# Reading a minibinder interface on a plasmid stabilization protein

A tryptophan sits on a short strand near the start of our target, a plasmid stabilization protein from Bacteroidota. It offers a binder both a broad aromatic ring and a stretch of backbone that can form hydrogen bonds. Beside it, the target's helices present a mix of hydrophobic and charged side chains.

Here is the target: MEIIWSDDAFEDYLENIKFLIRRWSEHSATNFIDEVDTIIDLLKLNPEAFPLSNYKNIRRAVIRKQITLFYQVEEGTITLVRFRNTYKNPDDIDL

And here is our starting minibinder, 79 residues long: SRKRRELRSLLREAVRFLANSGLPSSIFTKAIILFLLGAPDEDFRRAFRRALEDAKSYPGIDKAVLRRIREGVEAALDQ

Folding the sequences together gives this model.
Amino acid sequence: MEIIWSDDAFEDYLENIKFLIRRWSEHSATNFIDEVDTIIDLLKLNPEAFPLSNYKNIRRAVIRKQITLFYQVEEGTITLVRFRNTYKNPDDIDL
Amino acid sequence: SRKRRELRSLLREAVRFLANSGLPSSIFTKAIILFLLGAPDEDFRRAFRRALEDAKSYPGIDKAVLRRIREGVEAALDQ
């Protein structure tokens, strides 16, 4: 199973880490990095472990209360699409 | 800046490579944090080199990919 980090997802990933450092601590950011690693490991074992979102063929995995990973499963490939942070963007209800 | 964009792209490549090698991206935690905080180049270089050495210790890892990533980072920092 191949993991693809889209440009948007990697940008979001870094922005979430920076947000957590500034708002809380480096420890909080380190925990987020570990939590994402855990989710990716789960996805490699079971790509359909998390429910579908309202967007066609996109699933959502809650990383922590305010940060959700949106990803897509295609044959042999898991594409990380976005990390949504509702603390940063409280009006952001889209991907 | 060009340097910062190049380093970001190389970090993305490293994280993607680790995920596909069965390794955690947390190997690069310190380097990622130092990059985001705008730390001095020498602090980032040291953390990045340490992360690469940690990754190289895993059996079966593709060391040629790690070397290419290292070379890219060193070149970007030496500009």

All structures and outcomes here are model predictions, so experiments might tell a different story.

The binder's first helix runs across that tryptophan, W5, and the target's nearby F10. Its second helix lies against the target's helices, from D37 across to L14, I17 and I21. We build each variant on the best design so far, which we call the reference, and compare the two.

## The charged rim

We begin with two binder mutations together, R8->V in the first helix and K30->R in the second. Predicted affinity is higher, and the pair becomes part of the reference. At position 8, valine gives up a salt bridge to the target's E11, keeps contact with L14 and adds F10. At position 30, where lysine has no stable partner, arginine pairs with the target's E26. Because the mutations arrive together, we cannot credit either alone.

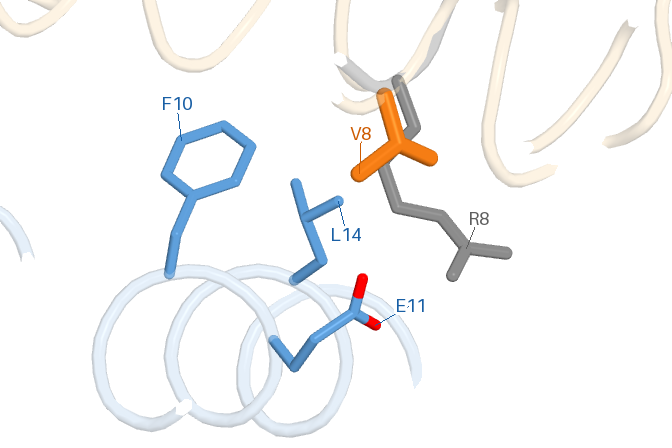
R8->V beside target F10, E11 and L14, with the old side chain in gray, the new one in orange and target residues in blue. In every panel, a dashed line is a polar contact in that particular model; the text goes by what most predictions agree on, which may be fewer bonds.

Next comes T29->R in the second helix, which ranks about level with the reference, so threonine stays. Threonine rests against the target's T30 and I33. Arginine keeps the first contact and exchanges the second for a salt bridge to D34. Plausibly, the new charge pair only offsets the lost packing.

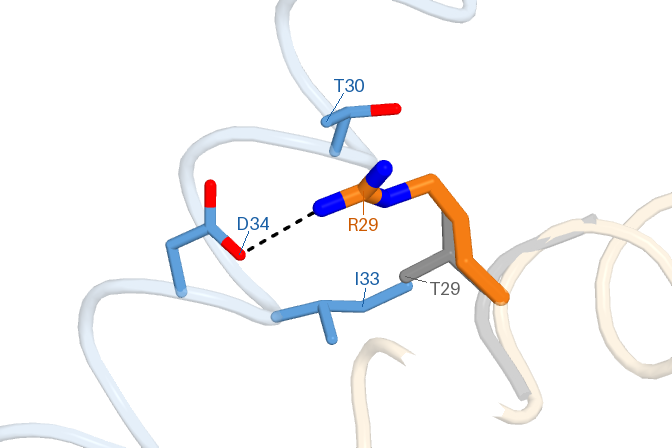
T29->R with target T30, I33 and D34.

## Across the two binder helices

With R12->I in the first helix, predicted affinity is far lower, and we keep arginine. R12 does three jobs on the target: it hydrogen-bonds to the backbone of W5, lies against W5 and F10, and pairs with D7. Isoleucine retains only the F10 contact, and the binder's R16 also loses its salt bridge to target E2. A short, nonpolar side chain apparently cannot replace one that combines reach with a polar tip.

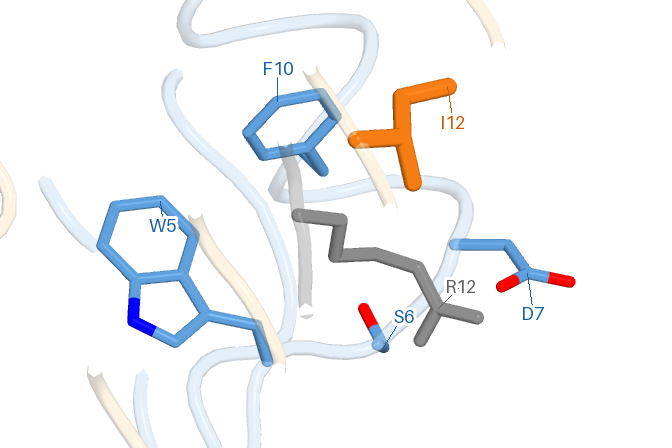
R12->I among target W5, S6, D7 and F10.

On the second helix, L36->M leaves predicted affinity essentially unchanged, and leucine remains. Leucine touches the target's L14, I17 and K18. Methionine lets go of I17, while the binder's neighboring L37 picks up target I21. This looks like an even trade between hydrophobic residues of similar size.

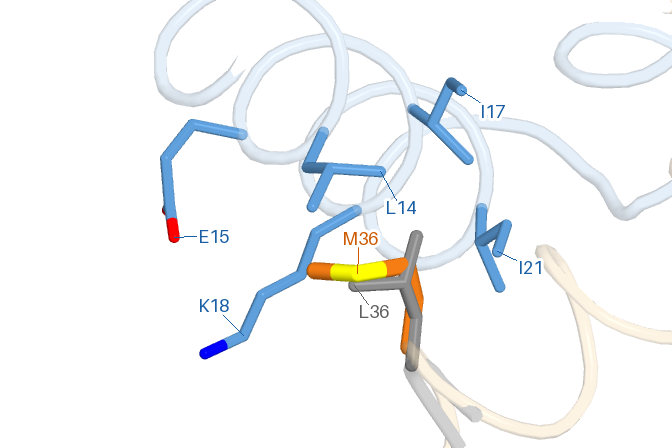
L36->M facing target L14, I17, K18 and I21.

What about R30->F? The variant ranks about the same and is not carried forward. The salt bridge to target E26 disappears, and phenylalanine finds no lasting contact in its place. That suggests the bridge contributes little by itself, as is common for charge pairs exposed to water.

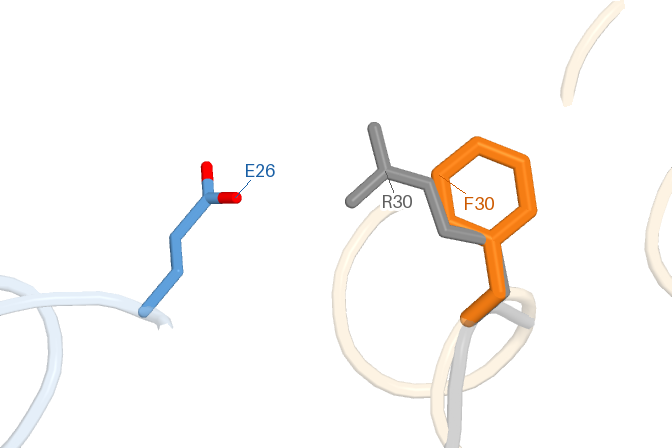
R30->F near target E26.

Back on the first helix, V8->F makes no real difference to the ranking, so valine stays. The ring keeps valine's contacts with target F10 and L14 and also reaches E11. Elsewhere, binder F35 gains target L14, while binder I33 loses target E26. Extra hydrophobic bulk seems to buy nothing here.

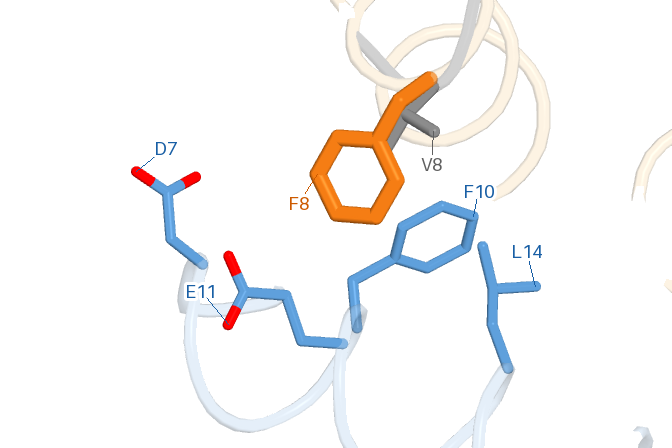
V8->F alongside target D7, F10, E11 and L14.

One helical turn along, we try R12->F. It ranks far lower and is set aside. The ring does touch the target's W5, D7 and F10, but it can form neither arginine's backbone hydrogen bond nor its salt bridge. Binder V8 also comes away from target F10 and L14, and binder L11 from F10, although binder L37 gains target I21 and E26. As with isoleucine, we can infer that packing alone is not enough at position 12.

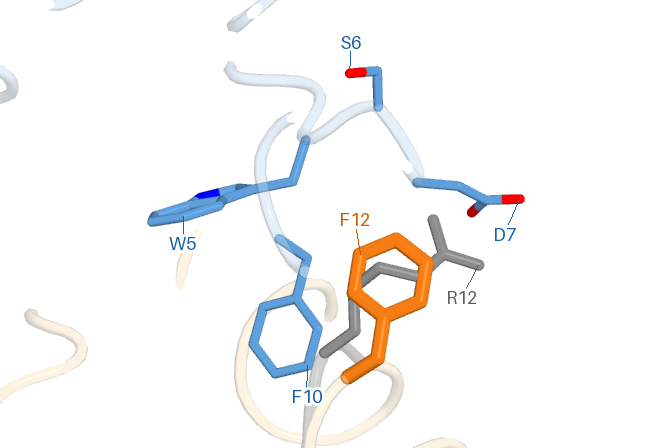
R12->F with target W5, S6, D7 and F10.

The mutation V8->K gives much the same predicted affinity, and the reference holds. Lysine's carbon chain covers target F10 and L14, as valine does, and its amine forms a salt bridge with E11. Meanwhile binder L11 loses target F10, which may cancel any benefit from the charge pair.

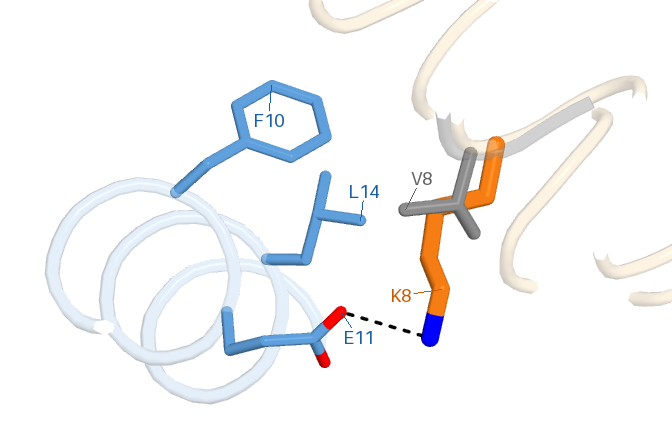
V8->K next to target F10, E11 and L14.

## The hydrophobic patch around target I17

Now take L36->A. This variant ranks higher and becomes the reference. Of leucine's three target partners, L14, I17 and K18, alanine keeps only I17. But look at the neighbors: binder I32 now meets target Y13, binder F35 meets target L14, and binder L37 meets target I21. A likely reading is that a small side chain lets the second helix settle against the target more fully than leucine or methionine allows.

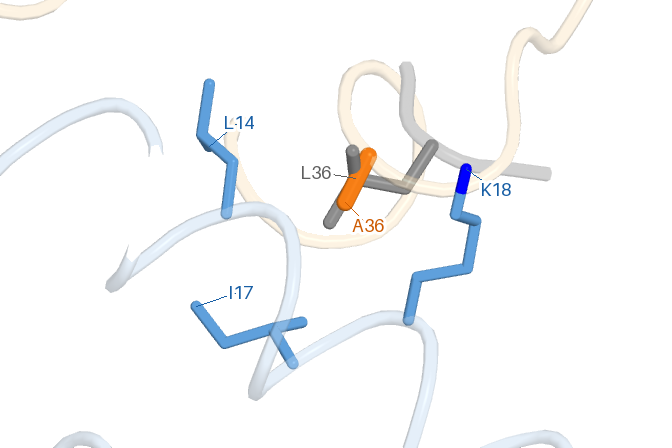
L36->A opposite target L14, I17 and K18.

A turn away on the binder, I33->F ranks level with the new reference, and we keep isoleucine. Where isoleucine touches only target I21, the ring spreads over the target's I17, I21, E26, A29, T30 and I33, and binder I32 gains I17 too. Farther off, binder A19 and N20 lose contacts with target I3 and E2, respectively, and the backbone of binder S26 loses its hydrogen bond to target D37. The local gains seem to be paid for elsewhere.

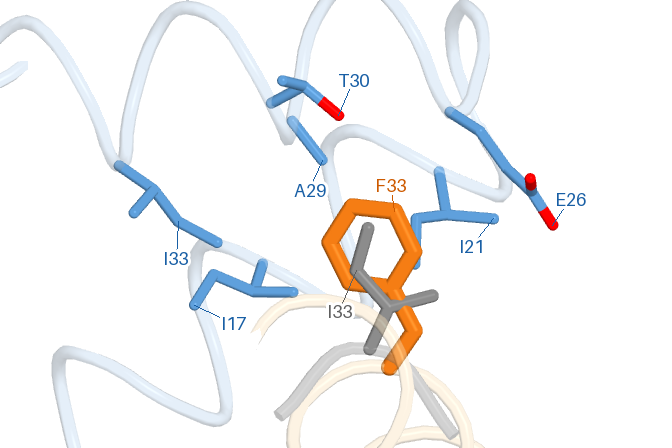
Binder I33->F among target I17, I21, E26, A29, T30 and I33.

## Acidic residues beside the hydrophobic surface

The next variant combines R12->E and A36->E. Its predicted affinity is lower, and neither mutation is kept. At position 12, glutamate holds on to target F10 but loses W5, and puts a negative charge beside D7, arginine's former partner. At position 36, glutamate reaches target L14, I17 and K18, much as leucine does. Binder I32 shifts from target Y13 to I17, and binder R4 and R16 lose their salt bridges to target E11 and E2. Both charge repulsion and renewed bulk could contribute, and this variant cannot separate them.

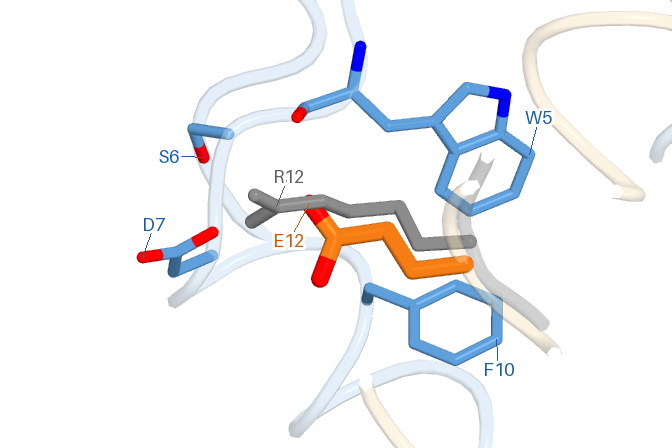
R12->E beside target W5, S6, D7 and F10.

Near the start of the first helix, R4->H leaves the ranking about where it is, so arginine stays. The salt bridge to target E11 goes, and histidine makes no consistent contact with the target. This charge pair, too, appears dispensable.

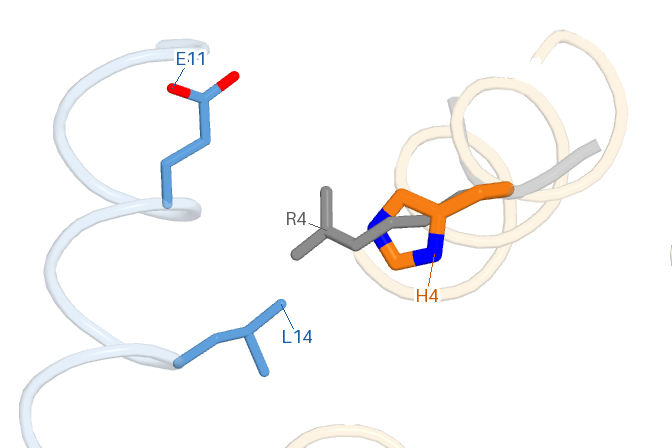
R4->H with target E11 and L14.

We return to the second helix for I33->Y. Predicted affinity is far lower, and the reference stands. Tyrosine keeps the contact with target I21 and adds E26, while binder R30 loses its bridge to E26 and binder N20 no longer rests against target I3. Since phenylalanine is tolerated here, a ring alone cannot be the cause. Perhaps the extra hydroxyl is hard to accommodate, but the contacts do not explain so large a drop.

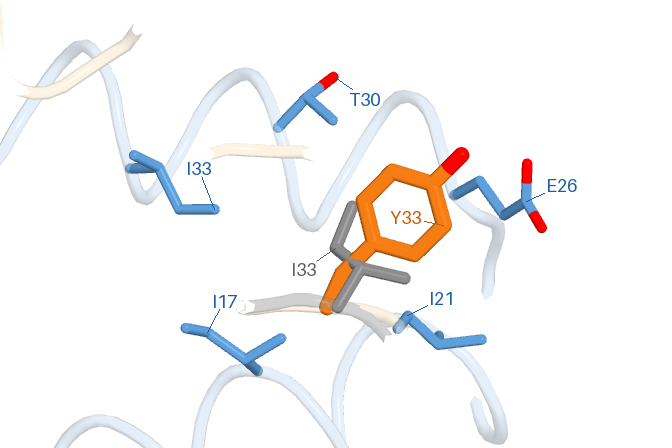
Binder I33->Y facing target I17, I21, E26, T30 and I33.

With V8->R, position 8 returns to its starting residue. The variant ranks higher, and we carry it forward. Valine in this background touches only target F10, whereas arginine lies along F10 and L14 and takes over the E11 salt bridge from binder R4. Binder R12 also regains its hydrogen bond to the target's W5 backbone, which the previous reference lacks. Recall that lysine reaches the same three target residues with no benefit, so charge alone is an unlikely explanation. The difference may lie in arginine's geometry, in the recovered hydrogen bond, or in the alanine now at position 36.

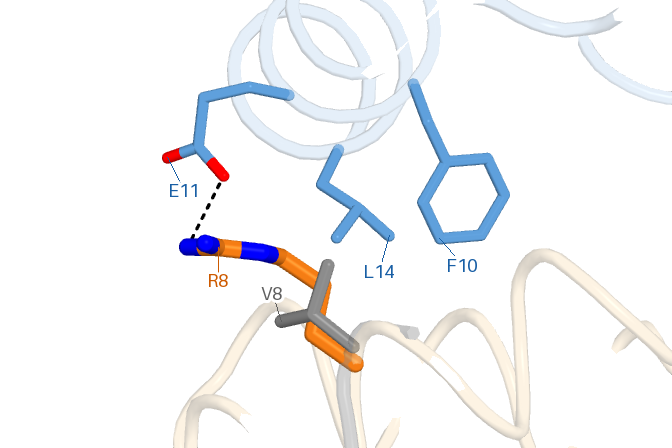
V8->R alongside target F10, E11 and L14.

## Polar contacts at the edges

At the start of the second helix, S25->A has no appreciable effect on predicted affinity, and serine stays. Removing the hydroxyl removes hydrogen bonds to target Y13 and D37. However, the backbone hydrogen bond to D37 survives, and binder S26 adds a bond to that same carboxylate, which may compensate.

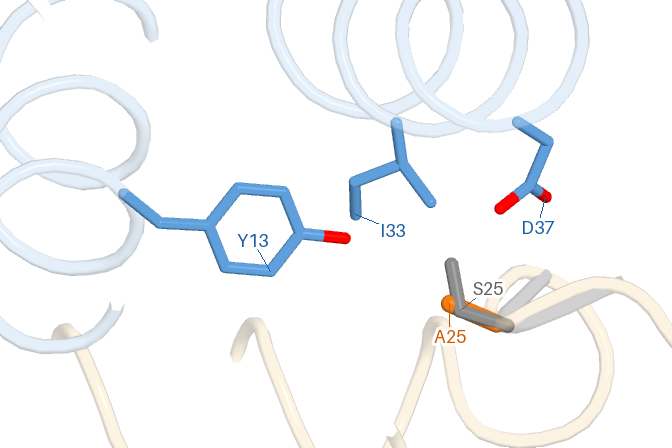
S25->A near target Y13, I33 and D37.

Now we swap two arginines for lysines, R16->K and R30->K. The pair ranks about the same, and both arginines remain in the reference. K16 only grazes the target strand from E2 to W5, and K30 has no settled partner, so the bridges to target E2 and E26 both go. Binder I33 gains a contact with E26. Neither bridge looks essential, at least while the positive charges are retained.

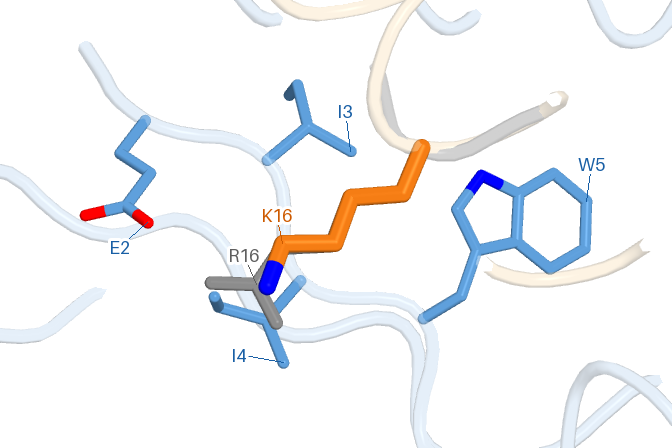
R16->K beside target E2, I3, I4 and W5.

For L37->D in the second helix, predicted affinity is again about level, and we keep leucine. Aspartate still touches target I21 and adds a salt bridge and a backbone hydrogen bond with target R22. Binder I32 and I33 both gain the target's I33, and binder I33 also reaches E26, while binder P24 loses target D37. The contacts do not make clear why these additions bring no net gain, though the cost of stripping water from a carboxylate may play a part.

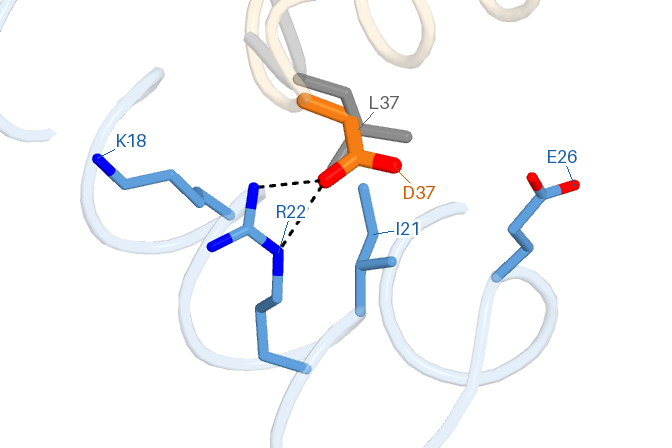
L37->D with target K18, I21, R22 and E26.

## The whole interface

The best design overall is the reference that follows V8->R: SRKRRELRSLLREAVRFLANSGLPSSIFTRAIILFALGAPDEDFRRAFRRALEDAKSYPGIDKAVLRRIREGVEAALDQ

It ranks far higher than the start, and its interface is predicted with confidence. Since position 8 is arginine again, only K30->R and L36->A distinguish it from the starting sequence. Of the two, only L36->A is shown to raise predicted affinity on its own.

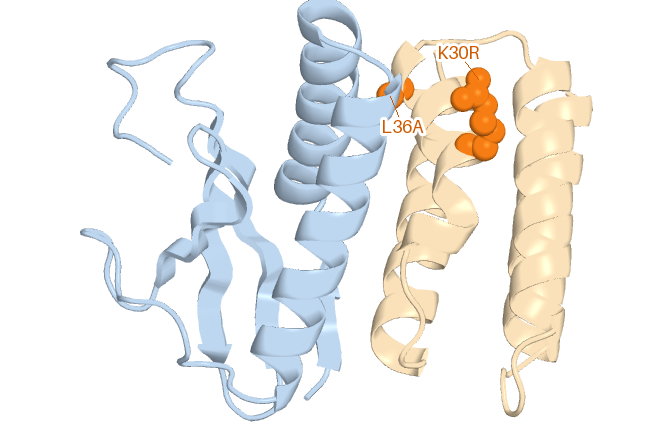
The whole final complex, with the target in pale blue, the binder in pale orange and the side chains that differ from the start as orange spheres.

So what does this target want from a binder? On the first helix, the predictions favor arginine at position 12 above all, lying against target W5, D7 and F10 and hydrogen-bonding to the strand backbone. They also favor arginine over valine at position 8, where it spans target F10 and L14 and pairs with E11. Binder L11, V15, A19 and N20 complete this face, although no variant tests them.

On the second helix, the predictions favor a small residue, alanine, at position 36, with the hydrophobic I32, F35 and L37 meeting the target around it. Position 33 suits a nonpolar side chain, either isoleucine or phenylalanine, and the backbone at positions 25 and 26 supplies hydrogen bonds to target D37. Binder positions 4, 16, 25, 29, 30 and 37 tolerate the substitutions we have seen.

The predictions disfavor a hydrophobic residue at position 12, and probably an acidic one, as well as tyrosine at 33 and bulk at 36. They also give little reason to add salt bridges around the rim for their own sake.